Substitutions in a minibinder against Pseudomonas haloacid dehalogenase

Target sequence: MSYFDEFLIDTLQKKGIGFLQLSKTEEAKLINEIQKKFTFVGSKIDWSTVKNSVNLNTLDRLEALAQISEALSHLTVKNVCFLGDSAIDHAYIVQIDDIKEAIDIFSEIPQHTYVFPENLCWIACITFEGDFDYVDLRPTDCSPPPTSQ

Starting binder: NSFTPEEEELLELIERLIRLREEAYFTGDPEVIKAAREQEKKIEAYEEKYGVKYAQVLQLARAQQ

Folding the sequences together gives this model.
Amino acid sequence: MSYFDEFLIDTLQKKGIGFLQLSKTEEAKLINEIQKKFTFVGSKIDWSTVKNSVNLNTLDRLEALAQISEALSHLTVKNVCFLGDSAIDHAYIVQIDDIKEAIDIFSEIPQHTYVFPENLCWIACITFEGDFDYVDLRPTDCSPPPTSQ
Amino acid sequence: NSFTPEEEELLELIERLIRLREEAYFTGDPEVIKAAREQEKKIEAYEEKYGVKYAQVLQLARAQQ
Repeated sequence: MSYFDEFLIDTLQKKGIGFLQLSKTEEAKLINEIQKKFTFVGSKIDWSTVKNSVNLNTLDRLEALAQISEALSHLTVKNVCFLGDSAIDHAYIVQIDDIKEAIDIFSEIPQHTYVFPENLCWIACITFEGDFDYVDLRPTDCSPPPTSQ
Repeated sequence: NSFTPEEEELLELIERLIRLREEAYFTGDPEVIKAAREQEKKIEAYEEKYGVKYAQVLQLARAQQ
């Protein structure tokens, strides 16, 4: 387990934020699902190929993180996955109720952090270098809510 | 799993990016952040030139750890 995994776990525990650490096999499945949906340049989704994506780079960091948290809060989901491109060795699941605080914690890790519900109906990338993008993949018509589990 | 020479070279570029990000985190030096962004561009150019992919290489390396 990396230094940043230990730091993350210690921080989440001290703040009373429940989490599930995924196995390497479970993480690999998540990575594979994302790679099937998106084209990558390096470890970043090529957002120029993503219809209706939102770029938040004109906002300062705190405002960009707040908008990502707010967008996630409007989803009807129970759980949100956090996945790093490098610094952490594991993916993590956090409950939606803790999402604002969890985003603040994960965003400080020196990596590209992907944030998405388990059903991958929405995804953001928060980079340590200060890039912020997201996309809502839900249909614009009346669709059933994502399956919670 | 053995890496091809191109995969091995890309992994070395990725490892340098990781070290730069960690240095930037611990030092707070904006020149190190700039160097990290430049390293990202080198990785992107390498992928385009040789057809190897960052996520695939890193996933394979992490699976072996």

All structures and effects on binding described here are computed predictions, not measurements.

Round 1. The binder receives R37->E and Q59->N. R37, in helix 2, forms a salt bridge with target D131 and hydrogen-bonds to the backbone of target E129; Q59, in helix 3, grazes target A28, I31 and Q35. The variant is predicted to underperform the starting design, which is kept. E37 still rests against E129 but loses both polar links, while N59 only brushes I31. An acid probably suits this acidic patch poorly.

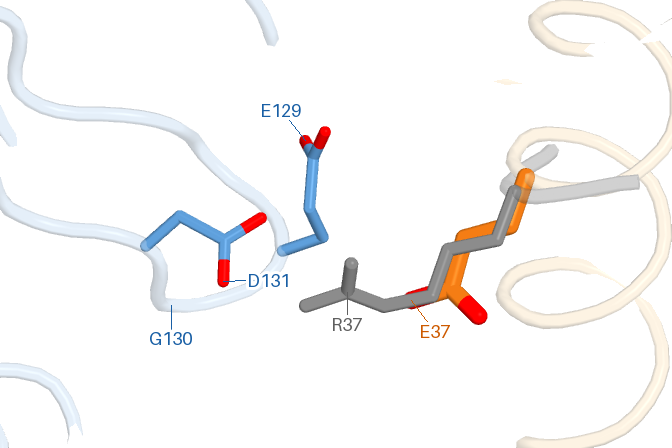
R37->E near target E129 and D131, with the old side chain gray, the new one orange and target residues blue. Each close-up shows one of several predicted models, with close polar atoms joined by dashes; only those that persist from model to model count as bonds in the text.

Round 2. T4->S changes a loop residue without steady target contact, and R62->K changes the helix 3 salt-bridge partner of target E27. Modelled binding holds about steady, and neither substitution is adopted. S4 stays off the interface and K62 barely reaches E27, so retaining the positive charge may be enough.

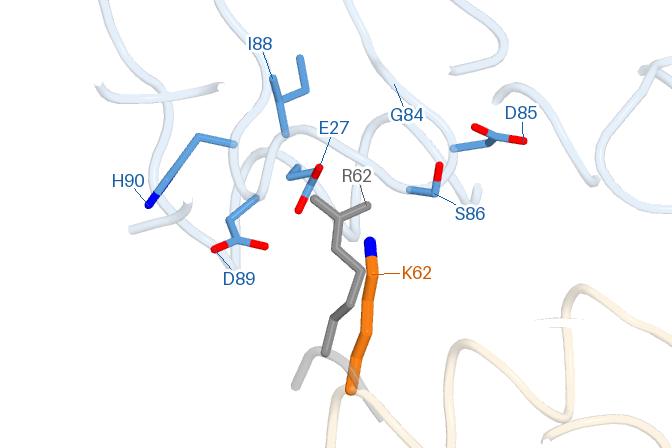
R62->K near target E27 and D89.

Round 3. The substitutions are E22->I, where helix 1 lies against target F4, and Q65->N, at the free C-terminus. The predicted outcome is a decline in binding, and both are dropped. The binder adopts a different pose, with I22 against target I93 and N65 still free. The added hydrophobic group may favor a competing placement.

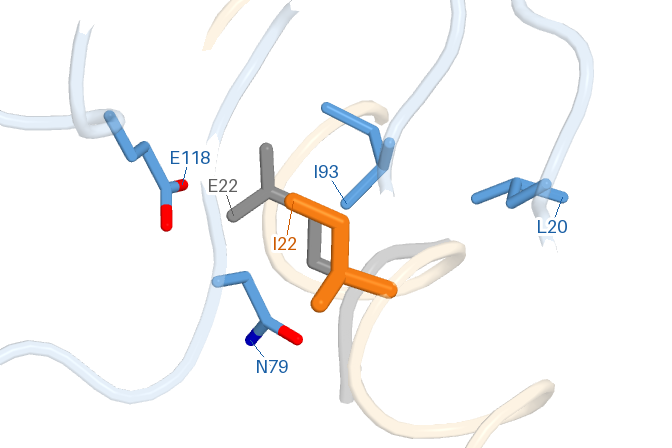
E22->I near target L20 and I93, with the old binder laid onto the new pose.

Round 4. R21->Y is paired with K53->L. R21, in helix 1, forms salt bridges with target D85 and E129, hydrogen-bonds to S86 and H112, and lies against P110 and Q111; the loop residue K53 skims target F40. The pair is expected to weaken the complex greatly and is discarded. No reliable pose emerges, plausibly because neutral tyrosine cannot replace arginine between acidic side chains.

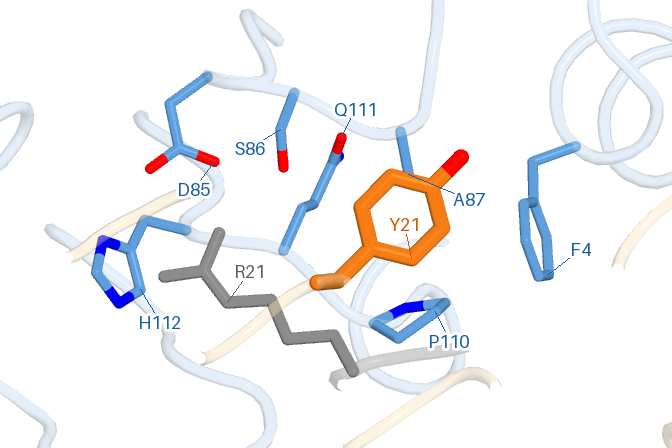
R21->Y near target D85, S86 and H112.

Round 5. Y25->F alters a helix 1 ring resting on target F4, P110 and F128, and L58->Q alters a helix 3 residue just reaching target D85. This binder is predicted to bind less well than the best design so far and is set aside. F25 keeps the same partners, and Q58 gains a hydrogen bond to the D85 backbone. These contacts do not explain the decline.

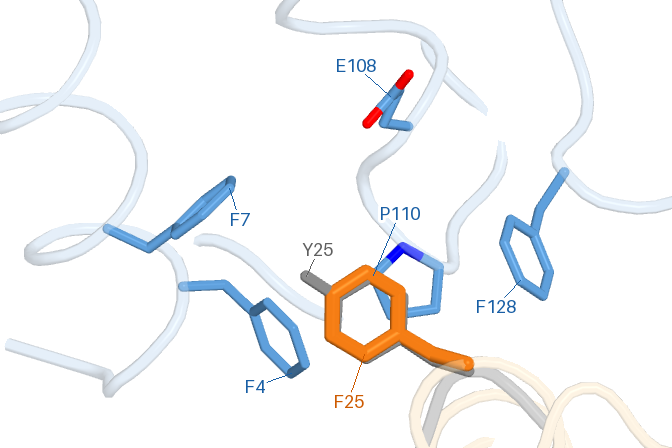
Y25->F near target F4, P110 and F128.

Round 6. E47->Y replaces a helix 2 residue hydrogen-bonded to the backbone of target G42, and R62->E reverses the charge facing target E27. Computed binding drops sharply, so neither is retained. The binder has no dependable placement. Repulsion from E27 is a likely contributor, although the bulky Y47 may also interfere.

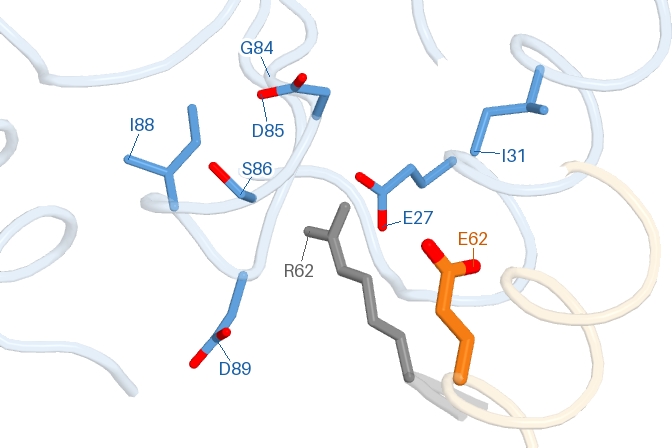
R62->E near target E27 and D89.

Round 7. L58->Y enlarges the residue at the edge of target D85, and R62->K again changes the partner of target E27. The result is a predicted improvement, and both are carried forward. Y58 lies against target S86 and hydrogen-bonds to its backbone. K62 holds the E27 salt bridge and also contacts target D89, bonding to its backbone. Since R62->K gave no gain in round 2, the tyrosine's reach and hydroxyl probably matter, alone or together with the lysine.

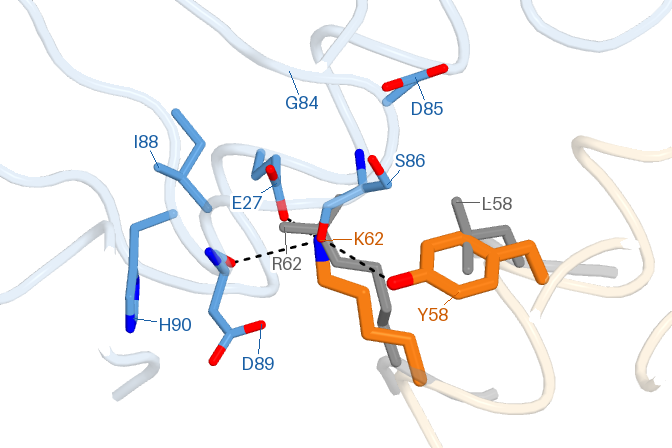
R62->K and L58->Y near target E27, S86 and D89.

Round 8. E6->A and F26->I both fall in helix 1, where E6 has no steady target contact and F26 rests on target Y3 and F4. They are expected to strengthen the complex, and both join the best design so far. Neither new residue contacts the target steadily, and binder E22 leaves F4. The contacts leave the gain unexplained, but suggest that the ring at 26 is dispensable.

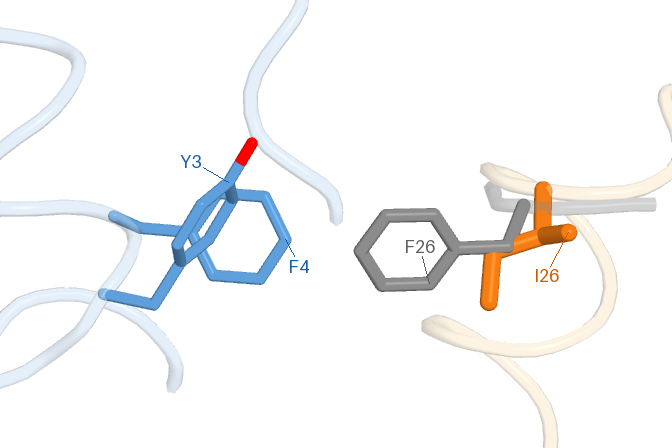
F26->I near target Y3 and F4.

Round 9. R21->E reverses the charge between target D85 and E129, while E44->D shortens a helix 2 residue lying on target V41. The variant is predicted to fall far below the best design so far and is rejected. Its pose cannot be assigned with confidence. Placing a carboxylate between the target's acids probably turns attraction into repulsion.

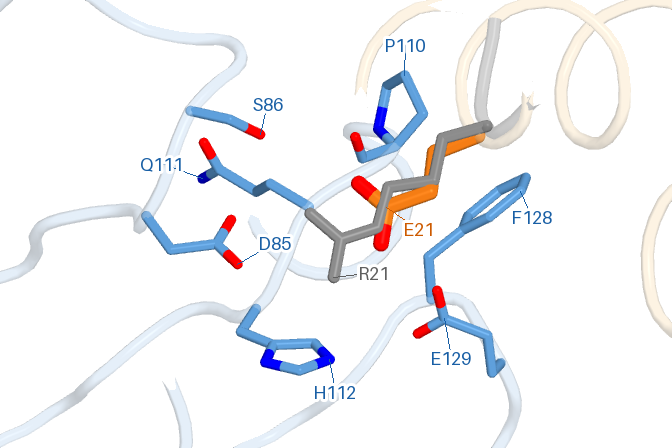
R21->E near target D85 and E129, with the variant laid onto the earlier design's pose.

Round 10. A24->R replaces a small helix 1 residue set against target F128, and K53->Q changes the loop residue skimming target F40. Modelled binding falls steeply, and the pair is not kept. No convincing pose is found. Arginine may be too large for the space beside F128, though K53->Q could share responsibility.

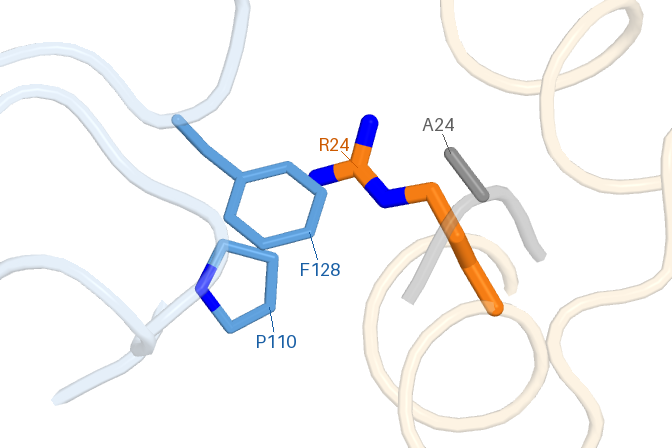
A24->R near target P110 and F128.

Round 11. Helix 2 receives I33->K and E40->M. I33 rests on target E129, while E40 hydrogen-bonds to target H112 but sits close to the like charge of E129. The predicted outcome is a large decline, and neither is adopted. K33 contacts target F128 and E129, and M40 contacts H112 and E129 without the hydrogen bond. In helix 3, Y54 loses a hydrogen bond to the target D85 backbone and K62 leaves target D89, so the cost may arise across the interface.

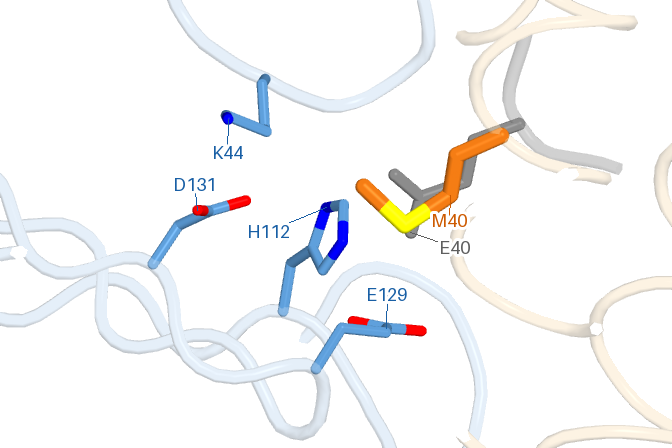
E40->M near target H112 and E129.

Round 12. Y25->F, on the ring facing target F4, P110 and F128, is combined with R37->E, at the salt bridge to target D131. The combination is expected to weaken the complex severely and is dropped. No reliable pose remains. Each substitution has appeared in a weaker design, and the missing hydroxyl and reversed charge may compound one another.

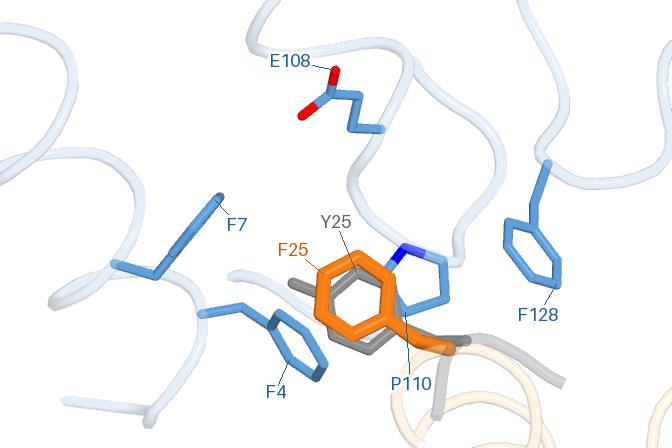
Y25->F near target F4, P110 and F128.

Round 13. In helix 2, A36->L enlarges a residue grazing target E129, and E47->P replaces the hydrogen-bond partner of target G42. This binder is predicted to perform far worse than the best design so far, which stands. L36 rests on E129, P47 has no steady contact, and the pose shifts. Binder E44 gains a salt bridge with target K44, but R21 loses its bridge to E129 and I18 leaves target S86. Proline may distort the helix, or leucine may push it aside.

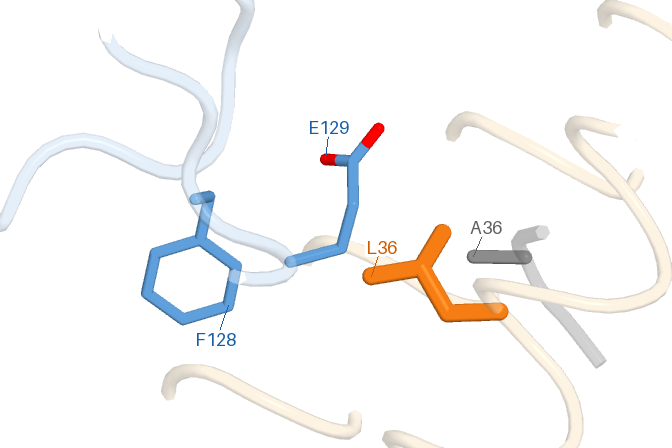
A36->L near target F128 and E129.

Round 14. I18->V shortens a helix 1 residue on target S86. Y54->V removes a ring that covers target G42 and S43 and hydrogen-bonds to the D85 backbone. Computed binding drops markedly, and both are discarded. V18 scarcely reaches S86, and V54 stays on G42 and S43 without the hydrogen bond. Binder K62 also loses its bond to target D89. The smaller side chains probably leave the interface underfilled.

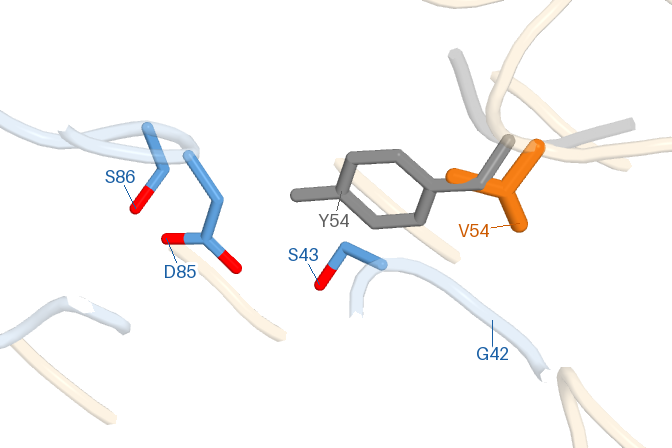
Y54->V near target G42, S43 and D85.

Round 15. A24->V adds branching against target F128, and E47->N shortens the residue bonded to the target G42 backbone. The outcome is a large predicted loss of binding, so neither is kept. V24 still meets F128, but N47 barely reaches G42, and binder R37 no longer lies against target E129. Asparagine seems too short for the hydrogen bond, and valine may crowd its site.

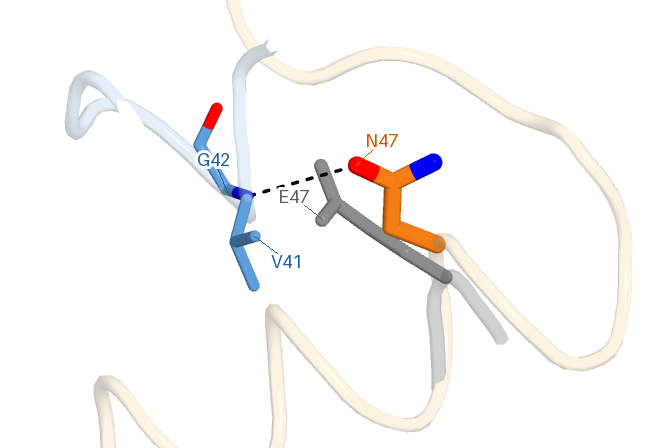
E47->N near target V41 and G42.

Round 16. A24->F and I33->K change the residues resting on target F128 and E129, respectively. They are expected to weaken the complex and are not retained. F24 lies against F128, while K33 contacts E129 and hydrogen-bonds to its backbone. These seemingly favorable contacts do not account for the decline, although every enlargement at 24 has accompanied a loss.

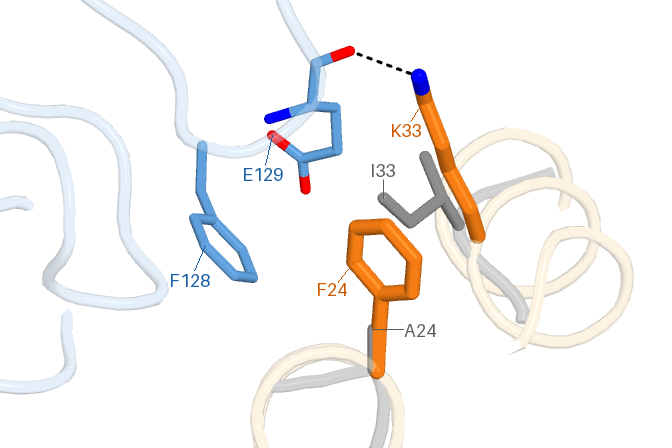
I33->K and A24->F near target F128 and E129.

Round 17. R21->S truncates the arginine bridging target D85 and E129, and A55->K lengthens a helix 3 residue grazing target Q35. The variant is predicted to bind far less well than the best design so far and is rejected. Its placement is uncertain. Serine lacks both the reach and the charge of arginine, a likely cause, though K55 may contribute.

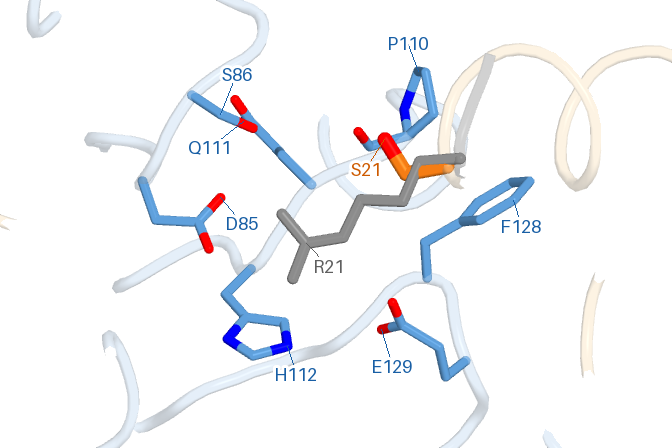
R21->S near target D85 and E129, with the variant laid onto the earlier design's pose.

Round 18. Y25->F, facing target F4, P110 and F128, is paired with I33->R, beside target E129. Modelled binding falls sharply, and the pair is dropped. F25 keeps its partners. R33 contacts F128 and bonds to its backbone but approaches the like charge of target R61, while binder K62 leaves target D89. Repulsion may add to a general preference for isoleucine over long cations at 33.

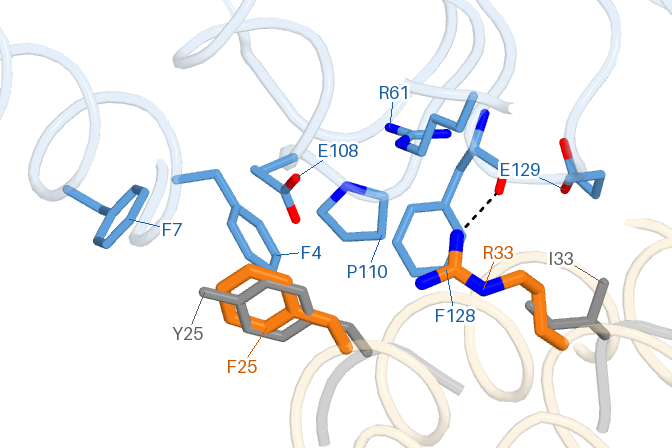
Y25->F and I33->R near target F4, R61 and F128.

Round 19. E40->M replaces the acid bonded to target H112 and close to E129, and A55->F enlarges the residue grazing target Q35. The predicted outcome is an improvement, and both are carried forward. M40 rests on E129, while F55 fits against target I31, F40, S43 and D85. Binder R21 gains contact with target F128, and Y54 packs against D85. The ring probably fills a partly hydrophobic space, and methionine removes a charge conflict. Because E40->M also appeared in the weaker design of round 11, F55 is the likelier source of the gain, though it is not tested alone.

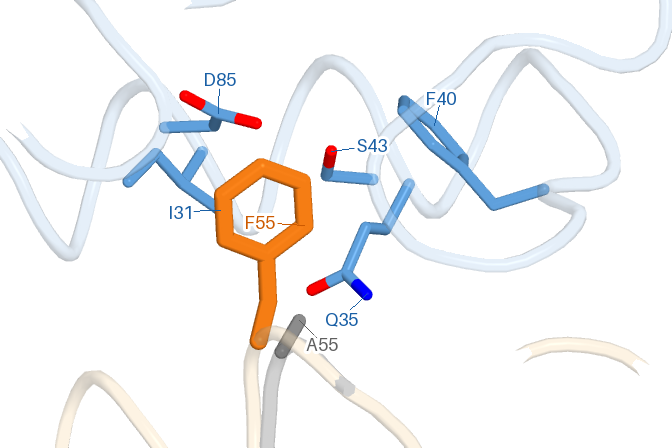
A55->F near target I31, F40, S43 and D85.

The best design overall is that of round 19, carrying E6->A, F26->I, E40->M, A55->F, L58->Y and R62->K. It has a confidently modelled interface and is predicted to bind far better than the starting design.

Final binder: NSFTPAEEELLELIERLIRLREEAYITGDPEVIKAAREQMKKIEAYEEKYGVKYFQVYQLAKAQQ

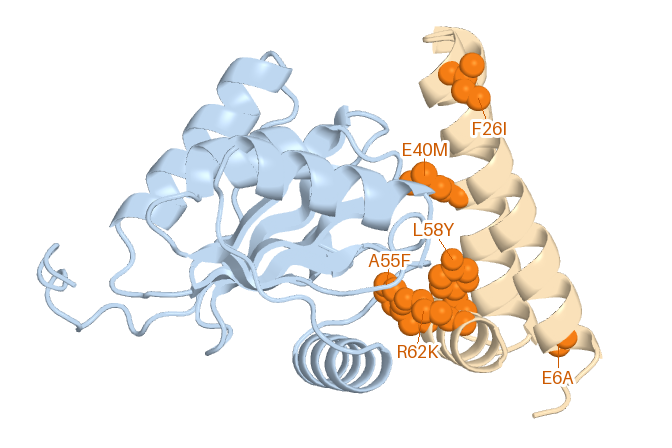
The final complex, with the target pale blue, the binder pale orange and side chains differing from the start as orange spheres.

Because substitutions are made in pairs, preferences at single positions remain inferences. The predictions favor positive charge facing the target's acids: binder R21 between D85 and E129, R37 beside D131, and lysine or arginine at 62 beside E27. They also favor aromatic residues on helix 3, with Y54 and Y58 bonding to the target backbone at D85 and S86, and F55 against target I31 and F40. Around target F128 and E129, the preferred binder residues are a small alanine at 24, tyrosine at 25 and isoleucine at 33, with methionine accepted at 40. Binder I18 and E47 supply the reach to target S86 and G42, whereas an aromatic residue at 26 appears unnecessary.

The predictions disfavor replacing binder R21, placing acids at 37 or 62, enlarging 24, removing the hydroxyl at 25, putting long cations at 33, shortening 18 and 54 together, and exchanging E47 for tyrosine, asparagine or proline.